An arginine on a helix of the target, a ubiquinol-cytochrome c chaperone domain-containing protein from Rhodospirillales, meets the starting nanobody in several ways at once. It forms a salt bridge with the binder's CDR3 loop, hydrogen-bonds to that loop's backbone and lies close to one of its positive charges.

Target: MFRKFFRRDRESDAVHDLYACLVEQARKTEFYENHSVPDSLDGRFDMITLHMFLVLHRLKAEKERTEAFSQKLFDLMFYDMDLSLREMGVGDVGVGKRVKAMLQGFYGRLAAYEGALEQGDTALEDALKRNLYGTIEADEAAVQYMRNYLIQQIEYLKDQDISDIVSGKIKFRS

Starting nanobody: DVQLQASGGGSVQAGGSLRLSCVASQNIFSYLPVGWYRQVPGSQRERVALIKSSRISYAGSVEGRFTISRDNAKNSIYLQMNNLKPEDSAVYYCRAEGILDYWGQGTQVTVSS

Predicted complex (target, then binder):
């Protein structure tokens, strides 16, 4: 009990702090106003998913030290997703089906971005067209901007101390 | 349903103080960016105070006079407003930013000269 009191919320607090920072970054208005990300539930979810990918990809490089943190971060994102669906008026009966579909979409997007990184710039652009711009025909300048953004954030996160990240002190390149 | 209930507004003389409260029906303030915004009729909402992670920021016009705080045990955020000016008169809204925007219904602050 005494040990649980001193430790019980530190990792959870760090996960919460990181998620708040991630959401703040994903919701910067310039993506929607200047780079054609749809300003809809789906577009916001896709941007949060993209930033979850960035963070989870970074954490995976230190998997043995970060697996529990990553799982808590994942669980928190799903809590936010479930709450959002209920707020939109999706009834209790339908929310389980919608959460499952969004989870499948989330995992599909993570796999697509991971695979595209291994294949290069054209594959990254194709992944973005399908998974961020899937409901519109975004111009090539928007797609190229987001491709460069993704690459730049991966390199920027790579240079950050993993101990800072798992303490909730993550930074994204502006 | 997520409900953000803002309260604590009212009428006060210039130089006075008010404390705004916002209570969430769900535990969302602990993991989302949260803050206070204000709006005068005919204008867009402007950011007043924001908590992001462990960082707090204020609009320049209120820095030193307003203090935002959070109590996660009560699912609440607060705005302590001191040395109020007529220019601070507005409807004040609490906000949390997740996949959706969660806004309180607003509470009116009126500062008379």
């Amino acid at each position: 009990m005494f040990r649980k009191f001193f430790r019980r919320d530190r990792e959870s607090d760090a996960v919460h702090d990181l998620y708040a920072c991630l959401v703040e970054q994903a919701r910067k208005t310039e993506f929607y106003e200047n780079h054609s990300v749809p300003d809809s539930l789906d577009g916001r979810f896709d941007m949060i998913t993209l930033h979850m990918f960035l963070v989870l990809h970074r954490l995976k490089a230190e998997k043995e030290r970060t697996e529990a943190f990553s799982q808590k971060l994942f669980d928190l994102m799903f809590y936010d997703m479930d709450l959002s669906l209920r707020e939109m008026g999706v009834g209790d009966v339908g929310v389980g089906k919608r959460v499952k579909a969004m989870l499948q979409g989330f995992y599909g997007r993570l796999a697509a971005y991971e695979g595209a990184l291994e294949q290069g710039d054209t594959a990254l652009e194709d992944a973005l067209k399908r998974n961020l711009y899937g409901t519109i025909e975004a111009d090539e300048a928007a797609v190229q901007y987001m491709r460069n953004y993704l690459i730049q954030q991966i390199e920027y996160l790579k240079d950050q101390d993993i101990s800072d990240i798992v303490s909730g002190k993550i930074k994204f390149r502006s | 349903d997520v409900q953000l209930q803002a309260s604590g507004g009212g009428s006060v003389q210039a130089g006075g103080s008010l404390r705004l409260s916002c209570v969430a029906s769900q535990n969302i303030f602990s993991y989302l960016p949260v803050g206070w915004y204000r709006q005068v009729p005919g204008s867009q909402r402007e950011r007043v105070a924001l908590i992001k992670s462990s960082r707090i920021s204020y609009a320049g016009s209120v820095e030193g006079r307003f203090t935002i705080s959070r109590d996660n045990a009560k699912n609440s955020i607060y705005l302590q407003m001191n040395n109020l000016k007529p220019e601070d008169s507005a409807v004040y809204y609490c906000r949390a930013e997740g996949i959706l925007d969660y806004w309180g219904q607003g509470t009116q602050v009126t500062v008379s000269s």

Every structure and effect here is computed rather than measured, and each outcome comes from comparing predicted interfaces. Each mutant is made from the best design so far, the incumbent, and judged against it.

The modeled complex suggests that changing isoleucine 99 to leucine, in CDR3, tightens binding. Isoleucine rests against target Leu41, Ile48, Asp80, Met81 and Ser84. Leucine keeps Leu41 and Ser84 and reaches target Arg44 and Phe45, while its backbone hydrogen bond moves from target Arg27 to Arg44. Branching farther from the backbone probably suits this largely hydrophobic pocket. Leu99 is carried forward.

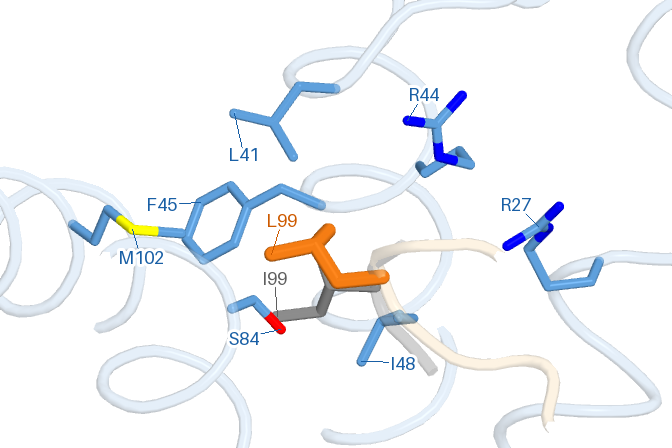
Isoleucine 99 to leucine, with the old side chain gray, the new one orange, and target residues including Leu41, Arg44 and Phe45 blue. In every panel, a dashed line is a polar contact in that particular model; the description keeps to bonds found in a majority of the models.

For phenylalanine 29 to proline in CDR1 with leucine 100 to methionine in CDR3, our calculations indicate that complex formation is strongly disfavored. Binder Phe29 has no stable target contact, whereas Leu100 lies against target Ser84, Glu87 and Met88. The mutant cannot be placed reliably, and this pair alone cannot show which mutation is responsible. Both are discarded.

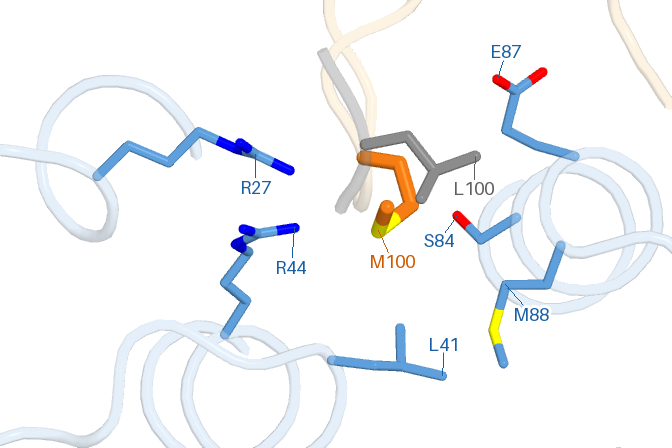
Leucine 100 to methionine, near target Ser84, Glu87 and Met88.

With leucine 32 to tyrosine in CDR1 and leucine 99 to histidine, the predicted binding outlook is strongly negative. In the incumbent, Leu32 touches target Val23 and Leu99 fills its pocket; the mutant has no dependable bound orientation. Burying a polar histidine may be costly, but its effect cannot be separated from the tyrosine's. The incumbent stands.

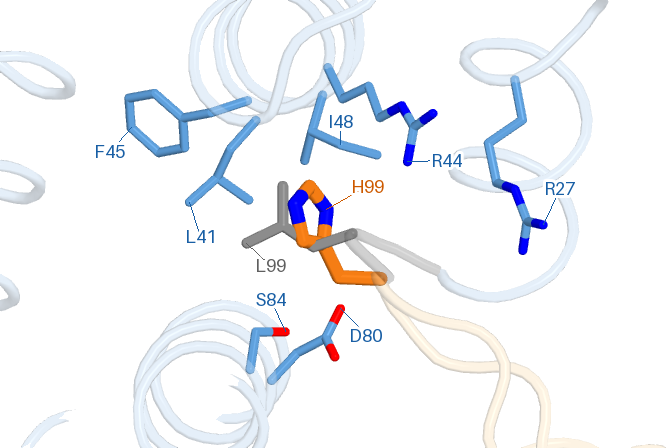
Leucine 99 to histidine, among target Leu41, Arg44, Phe45 and Ser84.

The predicted affinity conferred by phenylalanine 29 to proline alone trails the incumbent's by far, and the binder's placement is again uncertain. Proline is thus enough to account for the earlier failure of the pair containing it. Since Phe29 has no steady target contact to lose, the likely cause is internal: proline restricts the backbone and removes an aromatic ring that may support CDR1. Phe29 stays.

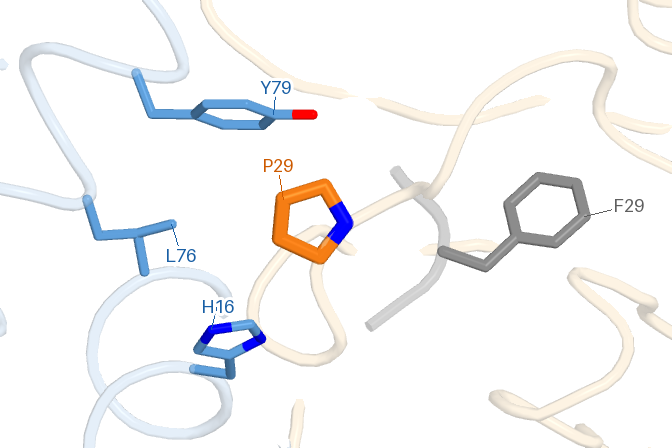
Phenylalanine 29 to proline, with the mutant laid onto the earlier design's pose near target His16, Leu76 and Tyr79.

On changing lysine 52 to serine, in CDR2, predicted affinity improves over the incumbent. Lysine forms a salt bridge with target Glu24. Serine stays against Glu24 and hydrogen-bonds to it and to the backbone of target Ala20. Binder Arg55 takes over the salt bridge and Leu50 also reaches Glu24, although binder Gln26 and Glu97 lose their contacts with target Leu83 and Arg27. A smaller residue seems to fit better against this helix. Ser52 is kept.

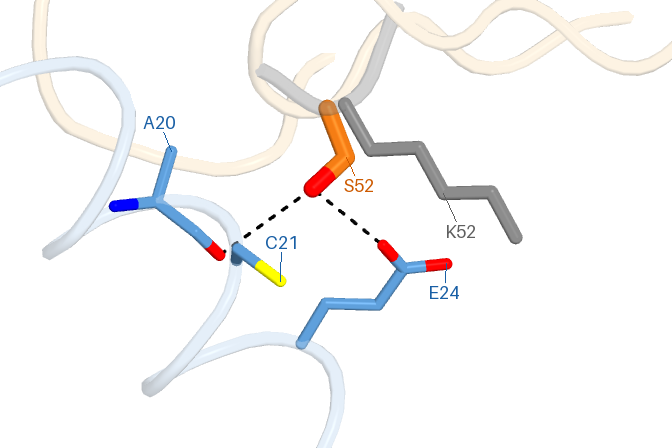
Lysine 52 to serine, beside target Ala20, Cys21 and Glu24.

Between the incumbent and the CDR3 mutant aspartate 101 to glutamine, neither is predicted to be the better binder. Glutamine only grazes target Arg27, giving up the aspartate's salt bridge, and binder Gly98 loses its backbone hydrogen bond there. However, binder Glu97 now pairs with that arginine, which may compensate. Asp101 remains.

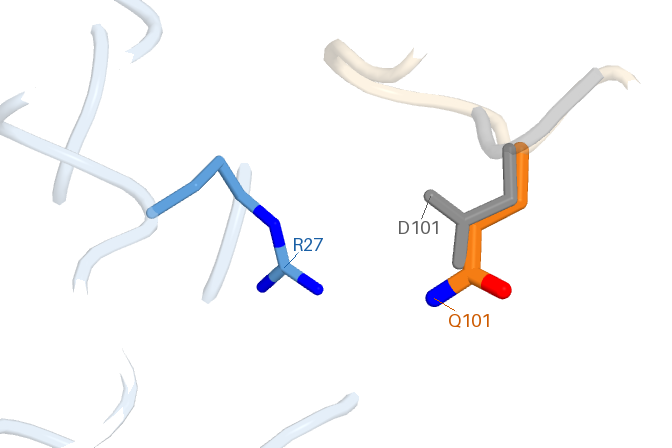
Aspartate 101 to glutamine, beside target Arg27.

The modeled complex suggests that tyrosine 102 to histidine, in CDR3, loosens binding. Both rings lie against target Glu87, and histidine adds a hydrogen bond to it. Binder Glu97 also gains a salt bridge to target Arg27, but binder Val2 and Ser53 lose hydrogen bonds to target Glu87 and Gly168, respectively. These losses, or the smaller ring, may outweigh the gains. Tyr102 stays.

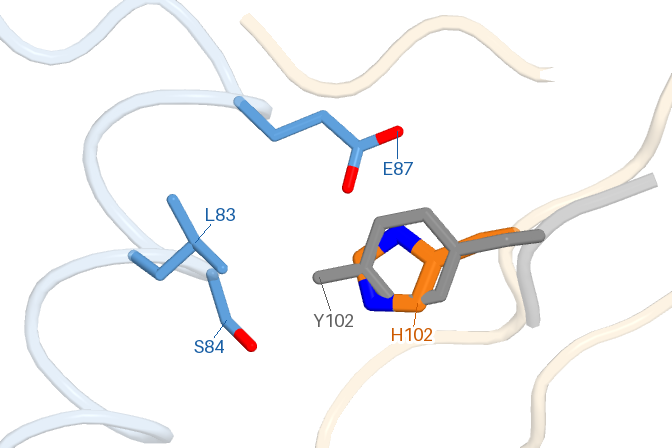
Tyrosine 102 to histidine, near target Leu83, Ser84 and Glu87.

Our calculations indicate that serine 30 to phenylalanine, in CDR1, disfavors complex formation. Serine hydrogen-bonds to target His16; phenylalanine has a backbone hydrogen bond there and reaches target Phe6 and Arg8. Other contacts appear too, but neighboring binder Tyr31 loses its hold on target His16, Tyr19 and Ala20. The added bulk apparently dislodges a more valuable neighbor, and the mutation is dropped.

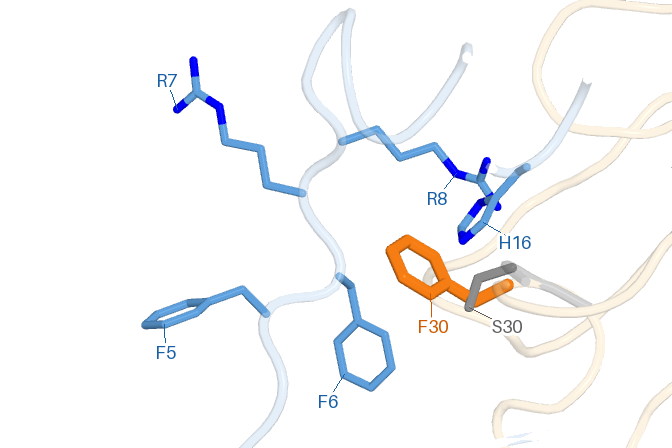
Serine 30 to phenylalanine, with the old binder laid onto the new pose near target Phe6, Arg8 and His16.

For leucine 32 to threonine with serine 52 to valine, the predicted binding outlook is positive. Binder position 32 only skims the target before and after. Valine trades serine's hydrogen bonds for packing against target Ala20, Cys21 and Glu24, a patch that plausibly suits a compact nonpolar group. Binder Tyr31 gains target Phe6, and binder Glu97 and Leu99 engage target Arg27, while binder Leu50 and Ser53 lose contacts. Neither mutation can take sole credit, and both enter the incumbent.

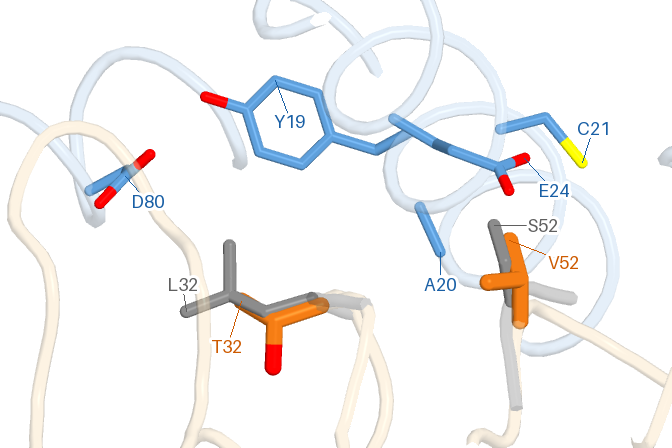
Serine 52 to valine and leucine 32 to threonine, with target Tyr19, Ala20, Cys21, Glu24 and Asp80.

The computed affinity conferred by valine 52 to lysine with glycine 98 to alanine, in CDR3, falls far below the incumbent's. Lysine regains its salt bridge to target Glu24 but leaves Ala20 and Cys21, while alanine preserves glycine's backbone hydrogen bond to target Arg27. Binder Tyr31 and Tyr102 lose contacts with target Phe6 and Ser84, respectively. The local changes point toward lysine without clearing alanine, and neither is kept.

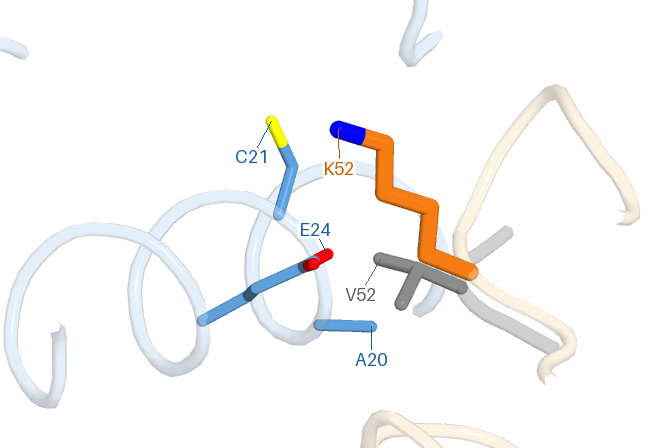
Valine 52 to lysine in the double mutant, beside target Ala20, Cys21 and Glu24.

With valine 52 to lysine alone, predicted affinity is greatly diminished. Packing against target Ala20 and Cys21 again gives way to the Glu24 salt bridge. Amid other shifts, binder Asn27 and Tyr31 leave target Phe6, and binder Ser53 leaves target Asp17. Lysine therefore suffices for a large loss, suggesting that close fit matters more here than charge pairing. Val52 stays.

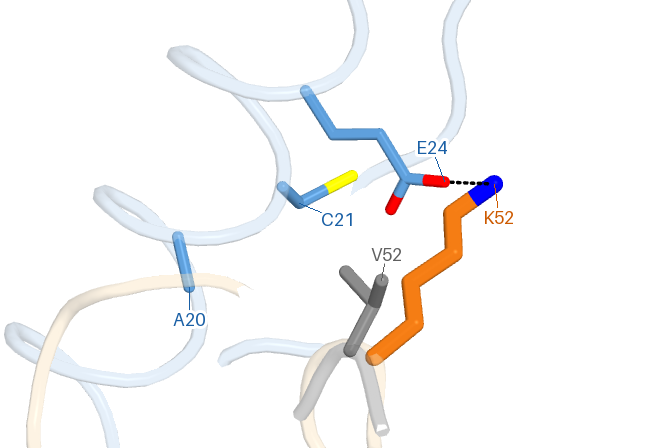
Valine 52 to lysine alone, beside target Ala20, Cys21 and Glu24.

Of the incumbent and the single mutant leucine 100 to methionine, neither is expected to bind better. Methionine, similarly sized and nonpolar, covers the same target residues, Ser84, Glu87 and Met88. This supports blaming proline in the earlier pair, although the background has since changed. Leu100 remains.

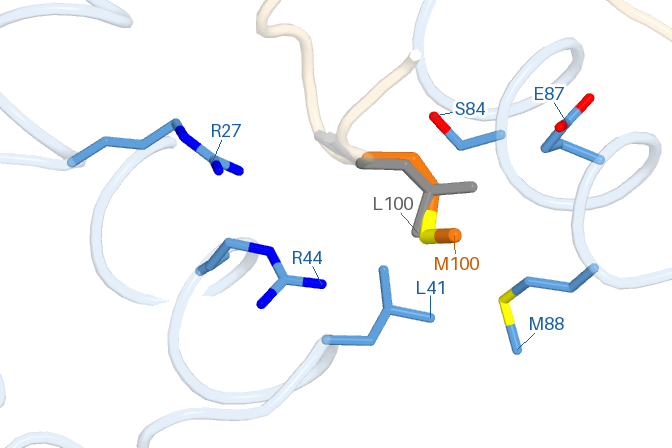
Leucine 100 to methionine alone, near target Ser84, Glu87 and Met88.

The modeled complex suggests that leucine 100 to phenylalanine leaves binding essentially unchanged. Phenylalanine covers the same patch and adds a backbone hydrogen bond to target Ser84, while binder Tyr102 loses its own bond to that serine. Binder Leu99 gains target Ile48 but loses its bond to Arg27. The position appears to accept several hydrophobic shapes, and the incumbent stands.

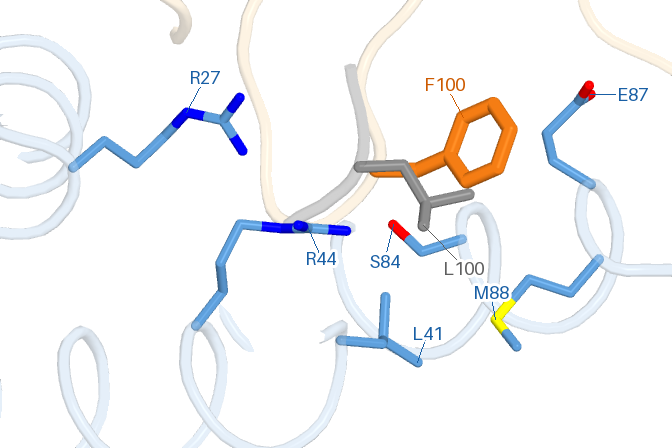
Leucine 100 to phenylalanine, near target Ser84, Glu87 and Met88.

Our calculations indicate that tyrosine 31 to threonine, in CDR1, strongly disfavors complex formation. Tyrosine nestles among target Phe6, His16, Tyr19, Leu76, Tyr79 and Asp80, and its backbone hydrogen-bonds to that of target Ala20. Threonine retains only His16 and Leu76, presumably because it is too short to fill this aromatic-rich hollow. Tyr31 stays.

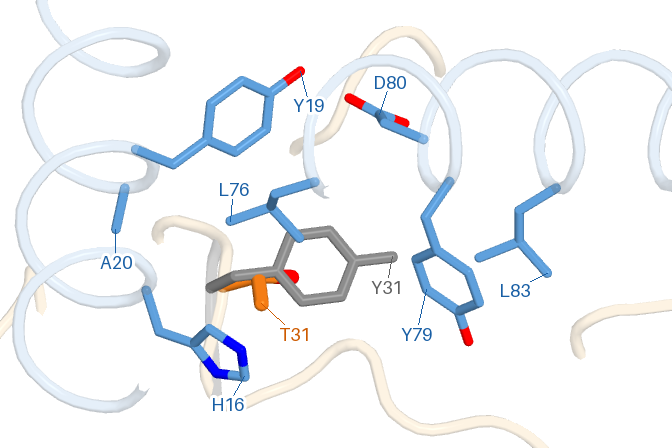
Tyrosine 31 to threonine, among target His16, Tyr19, Leu76, Tyr79 and Asp80.

For isoleucine 28 to leucine, in CDR1, the predicted binding outlook is neutral. Either isomer merely brushes target Leu83, so branching probably matters little here. Binder Ser30 gains packing against target His16 without evident benefit, and Ile28 remains.

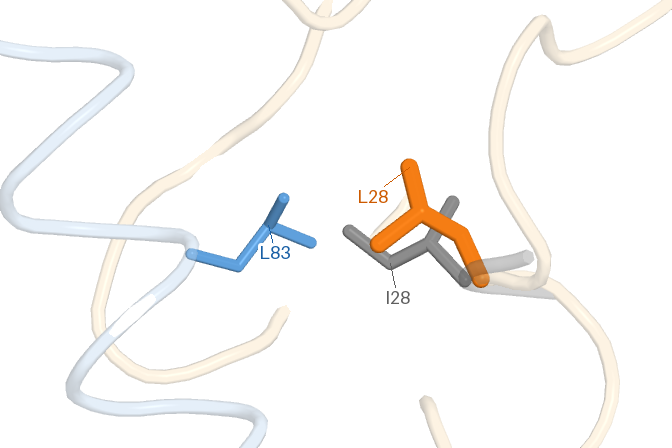
Isoleucine 28 to leucine, beside target Leu83.

The predicted affinity conferred by threonine 32 to tyrosine roughly equals the incumbent's. Threonine scarcely reaches target Ala20, whereas tyrosine lies against target Asp80 and hydrogen-bonds to it. Binder Tyr31, however, loses Asp80, and both it and binder Asn27 lose target Phe6. The gains and losses seem to cancel, so Thr32 stays.

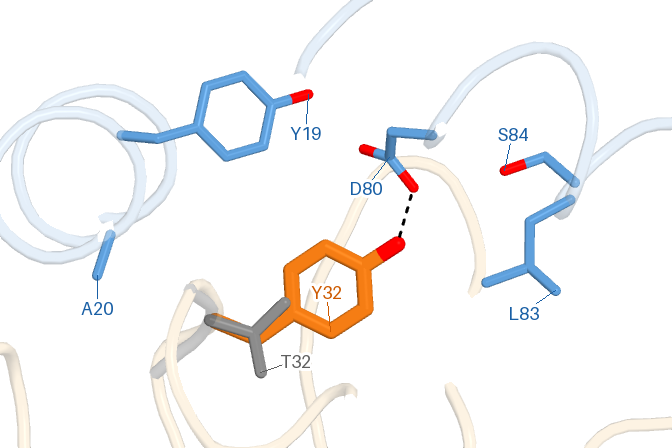
Threonine 32 to tyrosine, near target Tyr19, Ala20 and Asp80.

The best design overall carries leucine 32 to threonine, lysine 52 to valine and isoleucine 99 to leucine. It is predicted to bind far better than the starting nanobody, and its interface is modeled with confidence.

Final nanobody: DVQLQASGGGSVQAGGSLRLSCVASQNIFSYTPVGWYRQVPGSQRERVALIVSSRISYAGSVEGRFTISRDNAKNSIYLQMNNLKPEDSAVYYCRAEGLLDYWGQGTQVTVSS

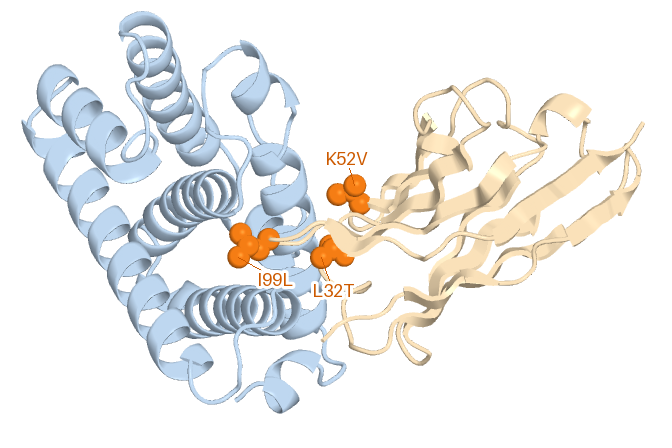
The whole final complex, with the target pale blue, the binder pale orange and the side chains that differ from the start as orange spheres.

Against this target, the predictions favor a binder built on well-fitted side chains at positions 31, 52 and 99. They favor a large aromatic at 31, among target His16, Tyr19, Leu76 and Tyr79; a compact, uncharged residue such as valine at 52, against target Ala20, Cys21 and Glu24; and leucine at 99, in the pocket of target Leu41, Arg44 and Phe45. Around these, binder Glu97 and Asp101 pair with target Arg27, binder Arg55 pairs with target Glu24, and tyrosine is preferred to histidine at 102, beside target Glu87. Binder position 100 accepts leucine, methionine or phenylalanine, and positions 28, 32 and 101 also allow some change.

The predictions disfavor proline at binder position 29, a bulky ring at 30, a short side chain at 31 and lysine at 52, while histidine at 99 remains suspect but untested alone. An added salt bridge or hydrogen bond appears to be worth little here if it costs the packing of these central residues.